How can a small protein grip a surface where greasy side chains lie among charged groups and backbone atoms that need hydrogen-bond partners? That is the problem facing a 66-residue minibinder against a bacterial GlcNAc-PI de-N-acetylase family protein. All structures and binding changes here come from computational prediction, not measurement.

Target: MYRRIQPHFVLTHSLQDPYNYDHPLASHLAQEARIIAQAEGYRPGEKIVAAPPVYCFEPHQPEQCNWKPDVLLDITAVWEKKYQAIQCMQGQEHLWEYYTRVALQRGVQAKRNIGITAARDIVHGEAFQSIFPRVTENLA

Starting binder, the first lead: MILFVLRDGSVTVFVLSSDDDDDSVIHLPPDEDGRPNQITVPDDDDTIVLLFDEDGRVVSVVVMPN

Modelled complex:
Amino acid sequence: MYRRIQPHFVLTHSLQDPYNYDHPLASHLAQEARIIAQAEGYRPGEKIVAAPPVYCFEPHQPEQCNWKPDVLLDITAVWEKKYQAIQCMQGQEHLWEYYTRVALQRGVQAKRNIGITAARDIVHGEAFQSIFPRVTENLA
Amino acid sequence: MILFVLRDGSVTVFVLSSDDDDDSVIHLPPDEDGRPNQITVPDDDDTIVLLFDEDGRVVSVVVMPN
């Protein structure tokens, strides 16, 4: 019997990508994995397993991928680690600068969305698009 | 590529390959003290690096083209 993966959440590529056909294939398969997780999680006498959220991380050309973020993650506290990881691309210093600009722009977007008077100083951000809507009992 | 992030901080990665007969599955455990740091997942088209916080939650993804 094959054991079912029960993820907390799923990350994948954008739903559309005219530059790489494997990216939308992966996001389609991630949607199917969510359906399978729901079906295999149900057993008589057990809790129903909730479907995991699926997020699409930012593609290099978001407008051409019809990618629109609805989640902004504050990565200020871990930015130095991310920058070190980006620097593993030796000989491609233009990408170091590119990813830094992306993080700074998403940080500004996040800061504006939580309000000027918030006690939190967001500098760097990371954006995701949710494939499925959030289900909640209140709007708070 | 598809990353399944589990509650214990482990990650299962499905890698789709256009130059291979089969897709790849990579299982990434949390670190030895349950707080994963940085891990790198190779891919034919991209290199993906995951960053984790002290509680083992994924806090950033870097997708780097090859």

Substitutions are always in the binder, and each mutant is built on and compared with the current lead.

## Mutant 1

Q: Assume asparagine 37 to aspartate is introduced. Is binding predicted to drop?

A: No, it is predicted to stay level. Either loop residue only grazes target Lys81, and the new negative charge forms no salt bridge. The starting design remains the lead.

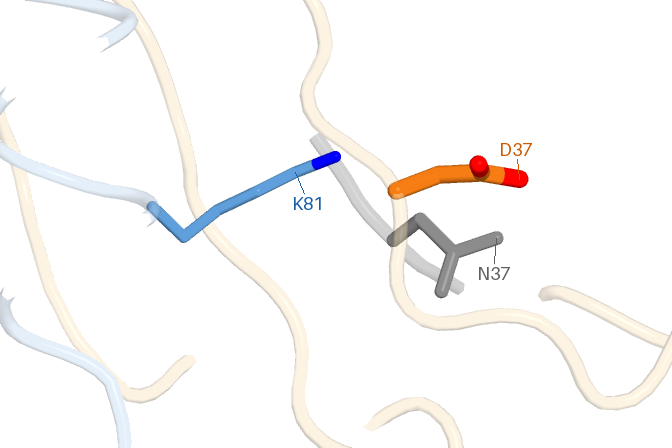
Asparagine 37 to aspartate near target Lys81, with the old side chain gray, the new one orange and the target blue. Each close-up shows one of several predicted models, with close polar atoms joined by dashes; the text goes by what most predictions agree on, which may be fewer bonds.

## Mutant 2

Q: True or false: leucine 6 to lysine with methionine 64 to aspartate would cost some binding.

A: False; predicted binding is retained, and the lead stands. In strand 1, Lys6 reaches target Ile5. In strand 6, Asp64 gives up methionine's packing against target Met89. The effects may be small or may cancel.

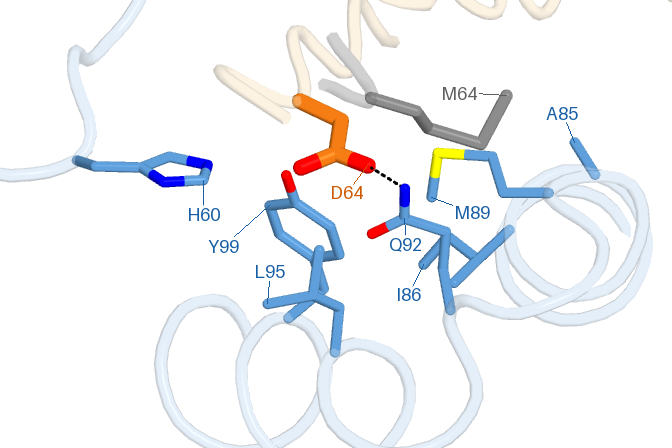
Methionine 64 to aspartate, with target His60, Met89, Gln92, Leu95 and Tyr99.

## Mutant 3

Q: Is phenylalanine 14 to tryptophan with aspartate 45 to glutamine a gain-of-affinity pair?

A: No, predicted affinity is about the same, and neither is kept. Trp14 in strand 2 meets target Met1. Loop residue 45 loses its hydrogen bond to target Asn20, but also sheds a like charge near target Asp22.

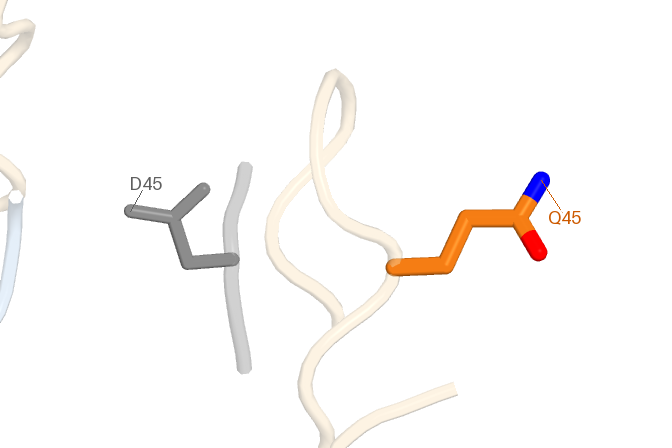
Aspartate 45 to glutamine, with the old binder overlaid on the new pose and no target residue close enough to draw.

## Mutant 4

Q: Is the methionine 64 to leucine mutant worse at binding than the current lead?

A: No, they are predicted to be comparable, so methionine stays. Leucine still touches target Met89 and adds target Ile86, while hydrogen bonds to target Asn20 and Lys82 disappear elsewhere.

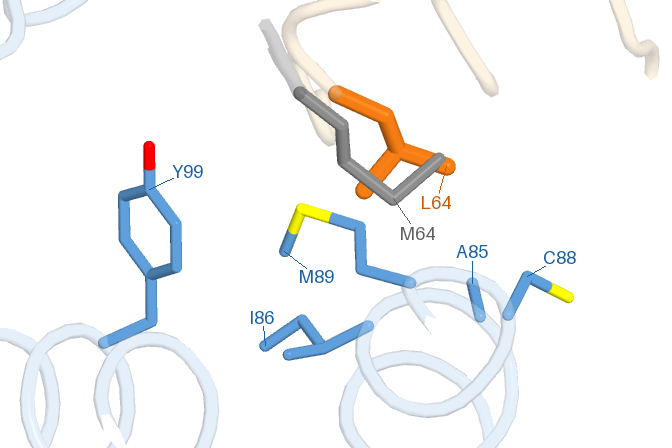
Methionine 64 to leucine, with target Ala85, Ile86, Cys88, Met89 and Tyr99.

## Mutant 5

Q: Is the leucine 3 to phenylalanine mutant predicted to be the better binder?

A: Yes, it is predicted to be far better and becomes the current lead. This strand 1 residue keeps its backbone hydrogen bond and side-chain contact with target Leu11, and now also reaches target Phe57. The larger ring probably fills hydrophobic space that leucine leaves open. Hydrogen bonds to target His8 and Lys81 appear elsewhere.

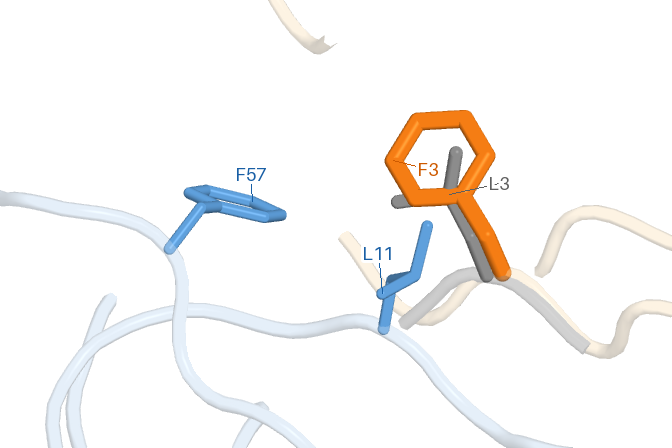
Leucine 3 to phenylalanine, with target Leu11 and Phe57.

## Mutant 6

Q: Suppose phenylalanine 4 to tyrosine and arginine 7 to lysine are introduced. Is binding predicted to drop?

A: Yes, it is predicted to drop. Tyr4 in strand 1 adds contact with target Met1 and Ile5, but loop residue Lys7 lacks arginine's hydrogen bond to target His8. Either substitution could be responsible.

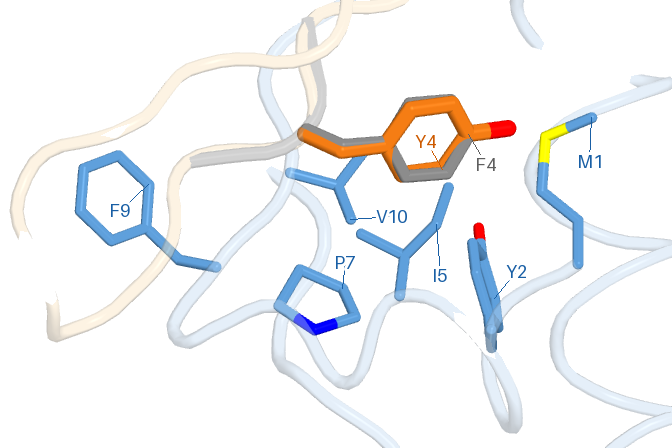
Phenylalanine 4 to tyrosine, with target Met1, Tyr2, Ile5, Pro7 and Val10.

## Mutant 7

Q: True or false: phenylalanine 3 to isoleucine with valine 62 to aspartate would weaken binding.

A: True, and the predicted loss is large. Ile3, like the earlier leucine, misses target Phe57. Asp62 in strand 6 forms a salt bridge with target Lys82, but loses target Ile86 and sits near the like charge of target Glu126. Both substitutions plausibly sacrifice useful hydrophobic contact.

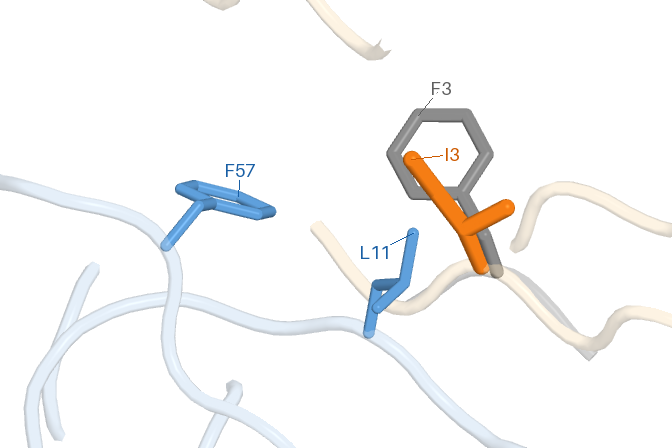
Phenylalanine 3 to isoleucine, with target Leu11 and Phe57.

## Mutant 8

Q: Does phenylalanine 4 to glycine with arginine 7 to aspartate raise affinity?

A: No, the pair reduces predicted affinity. Gly4 has no ring to lay against target Tyr2, Pro7 and Val10, whereas Asp7 preserves the hydrogen bond to target His8. That suggests the glycine is costly, though it is not tested alone.

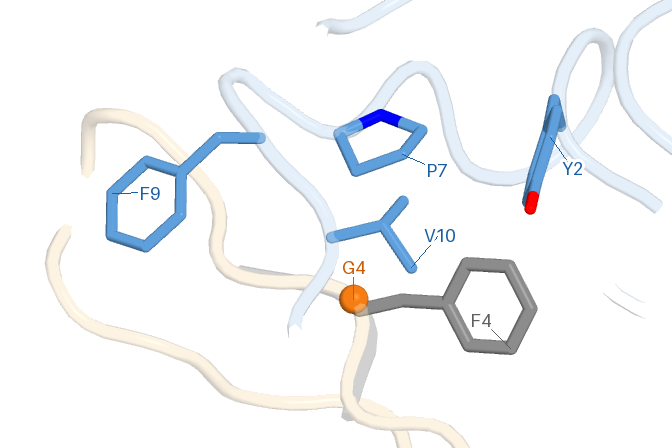
Phenylalanine 4 to glycine, with target Tyr2, Pro7, Phe9 and Val10.

## Mutant 9

Q: Does the serine 18 to methionine mutant bind less well than the current lead?

A: Yes, it is predicted to be worse. The loop serine only brushes target Asp22, while methionine lies against target Tyr21 and Asp22. A greasy chain may be a poor neighbor for a carboxylate that favors water.

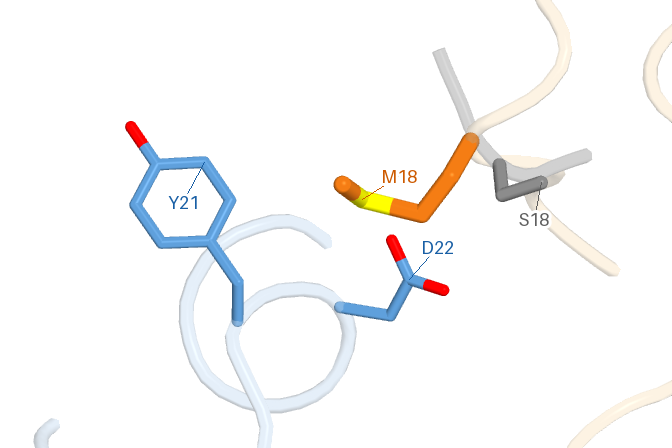
Serine 18 to methionine, with target Tyr21 and Asp22.

## Mutant 10

Q: Is valine 5 to alanine expected to give a better binder?

A: No, it is expected to give a worse one. This strand 1 residue retains its backbone hydrogen bonds to target His8 and Phe9 and still touches the latter's side chain, but binder contacts with target Tyr2, Ile5 and Gln92 fall away elsewhere. Valine's stronger preference for strands may help hold this segment in place.

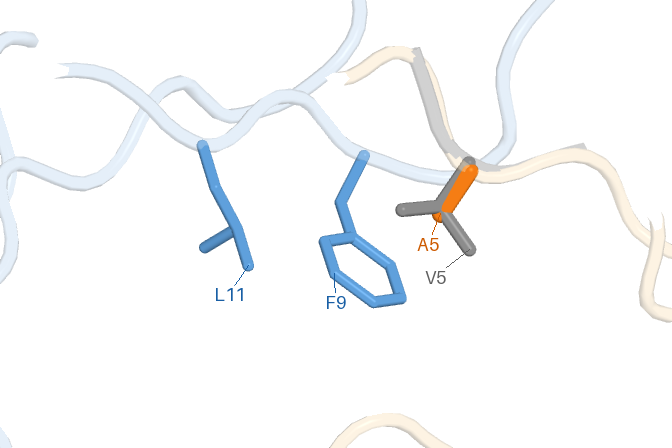
Valine 5 to alanine, with target Phe9 and Leu11.

## Mutant 11

Q: Assume serine 60 to tryptophan is introduced. Is binding predicted to fall?

A: Yes, it is predicted to fall sharply. Ser60 in strand 6 hydrogen-bonds to target Lys82 and Glu126. Tryptophan replaces those bonds with packing against both residues and target Ile75 and Ala85. Bulk seems a poor exchange for a hydroxyl suited to both charges.

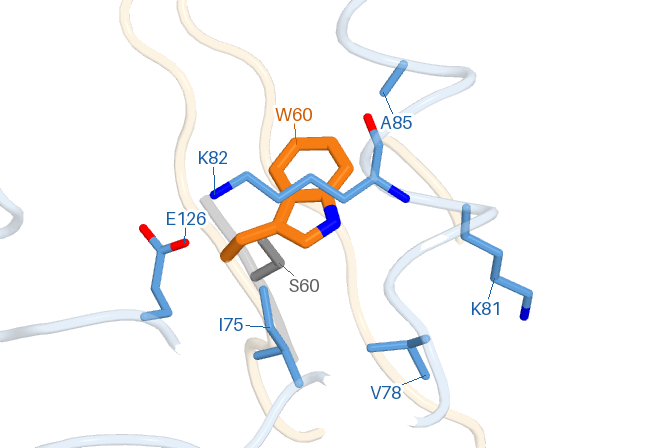
Serine 60 to tryptophan, with target Ile75, Lys82, Ala85 and Glu126.

## Mutant 12

Q: True or false: leucine 6 to methionine with serine 60 to glutamate would cost binding.

A: True; much of the predicted binding is lost. Met6 adds contact with target Pro7. Glu60 trades serine's hydrogen bonds for a salt bridge to target Lys82, but probably repels target Glu126, whose hydrogen bond to the backbone of binder Val61 also vanishes.

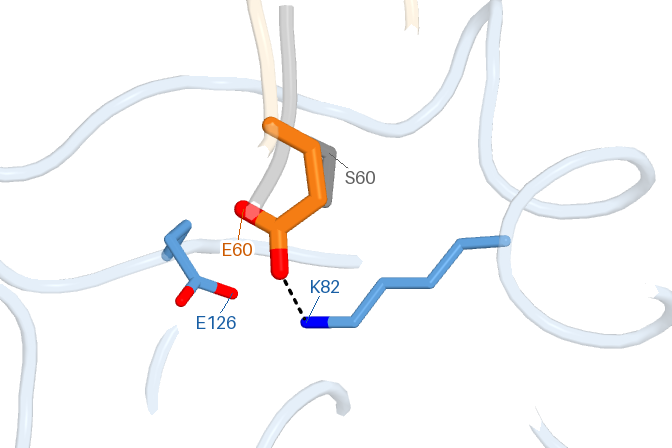
Serine 60 to glutamate, with target Lys82 and Glu126.

## Mutant 13

Q: Do isoleucine 2 to leucine and leucine 6 to methionine together improve affinity?

A: No, computed affinity declines. In strand 1, Leu2 keeps target Ala30 and gains target Val10, but leaves Ala26 and Leu29 on the target's helix. Met6 again reaches target Pro7. Isoleucine's branching may fit the helix better, although the two effects cannot be separated.

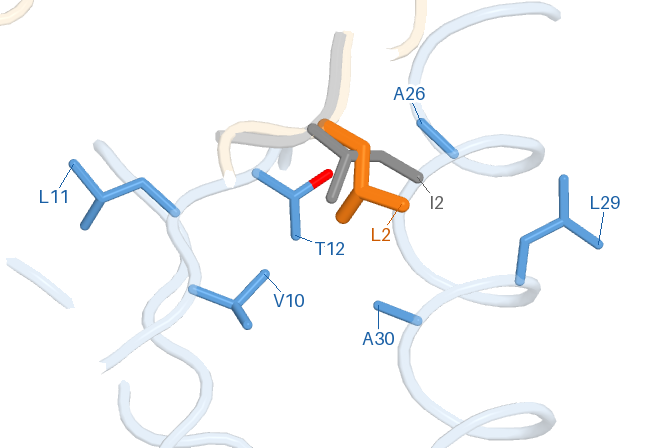
Isoleucine 2 to leucine, with target Val10, Ala26, Leu29 and Ala30.

## Mutant 14

Q: Is the proline 65 to isoleucine mutant a weaker binder than the current lead?

A: Yes, it is predicted to be far weaker. At the end of strand 6, isoleucine keeps contact with target His60 and the backbone hydrogen bond to target Gln92, but loses target Leu95. Proline's compact, rigid ring probably fits this spot better.

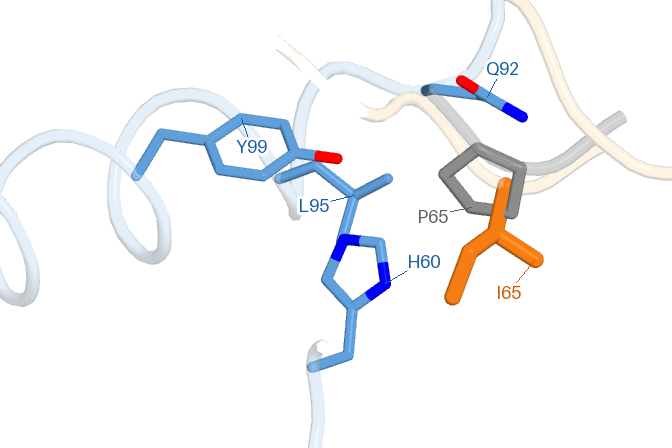
Proline 65 to isoleucine, with target His60, Gln92, Leu95 and Tyr99.

## Mutant 15

Q: Is the glutamine 38 to methionine mutant predicted to bind better?

A: No, it is predicted to bind worse. Either side chain on strand 4 merely skims target Ala85, so the local contacts do not explain the loss.

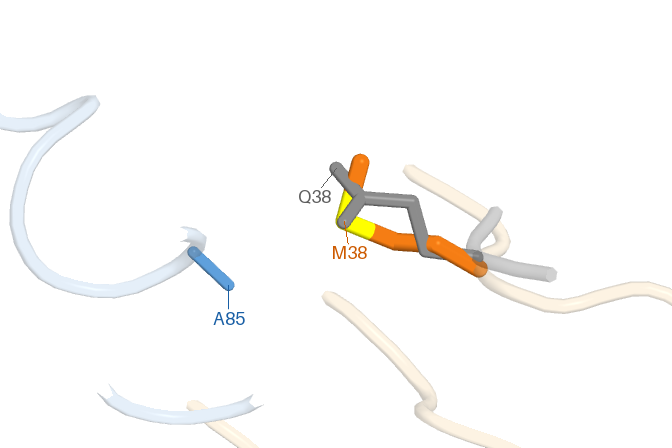
Glutamine 38 to methionine, with target Ala85.

## Mutant 16

Q: Suppose aspartate 45 to threonine and valine 49 to threonine are introduced. Is binding predicted to drop?

A: No, it is predicted to rise, and both join Phe3 in the current lead. Thr45 hydrogen-bonds to target Asn20 and removes a negative charge near target Asp22. Thr49 in strand 5 only grazes target Ala85 and Met89, while binder Thr47 gains target Met89 and binder Met64 gains target Leu95 and Tyr99. Relieving repulsion while bonding to Asn20, which glutamine fails to do, may help, but neither threonine is tested alone.

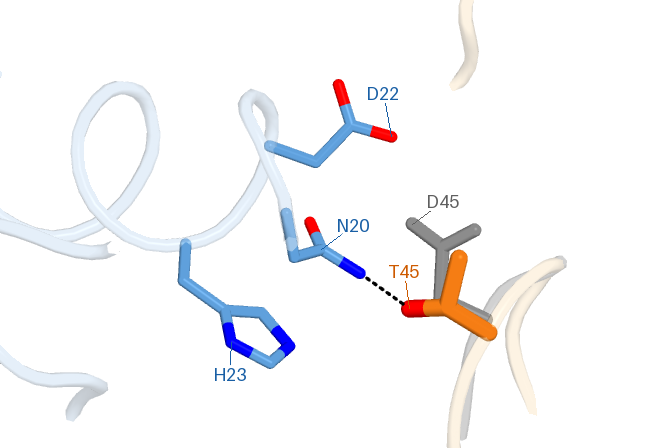
Aspartate 45 to threonine, with target Asn20, Asp22 and His23.

## Mutant 17

Q: True or false: glutamine 38 to methionine with leucine 51 to isoleucine would reduce binding.

A: True, with a large predicted loss. Met38 now rests against target Ala85, and Ile51 in strand 5 keeps leucine's contacts with target Lys81 and Lys82. Elsewhere, binder Val58 loses target Phe9 and binder Met64 loses target Leu95. Met38 is unfavorable alone in an earlier lead, so Ile51 cannot simply be blamed.

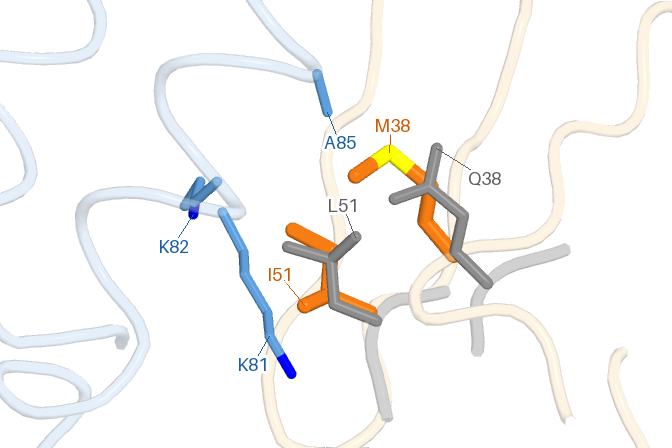
Leucine 51 to isoleucine and glutamine 38 to methionine, with target Lys81, Lys82 and Ala85.

## What this target wants

The best design is mutant 16, predicted to bind far better than the start. It carries leucine 3 to phenylalanine, aspartate 45 to threonine and valine 49 to threonine.

Final binder: MIFFVLRDGSVTVFVLSSDDDDDSVIHLPPDEDGRPNQITVPDDTDTITLLFDEDGRVVSVVVMPN

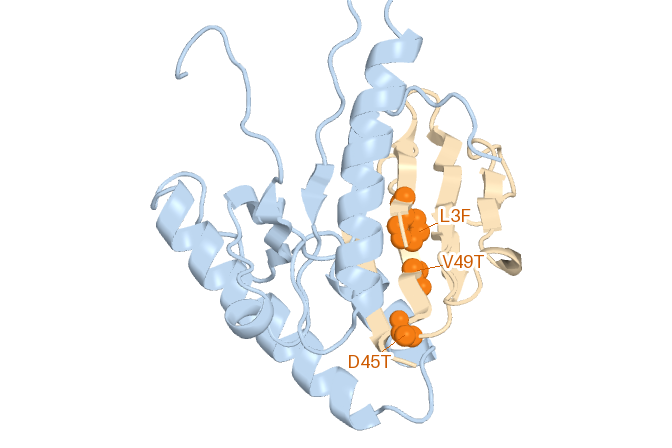
The final complex, with the target pale blue, the binder pale orange and side chains that differ from the start as orange spheres.

The predictions favor an interface carried mainly by binder strands 1 and 6. Strand 1 pairs its backbone with target His8, Phe9 and Leu11. It does best with an aromatic ring at position 3 that reaches target Phe57, flanked by hydrophobic Ile2, Phe4 and Val5. Strand 6 favors a small hydroxyl at 60 for target Lys82 and Glu126, proline at 65 and probably a nonpolar side chain at 62, while 64 is more tolerant. A neutral hydrogen-bonding residue appears to suit binder position 45.

The predictions argue against bulk at binder position 60, acids near target Glu126, smaller side chains at binder positions 4 and 5, and methionine at 18 or 38. Extra packing or a new salt bridge does not by itself improve predicted binding.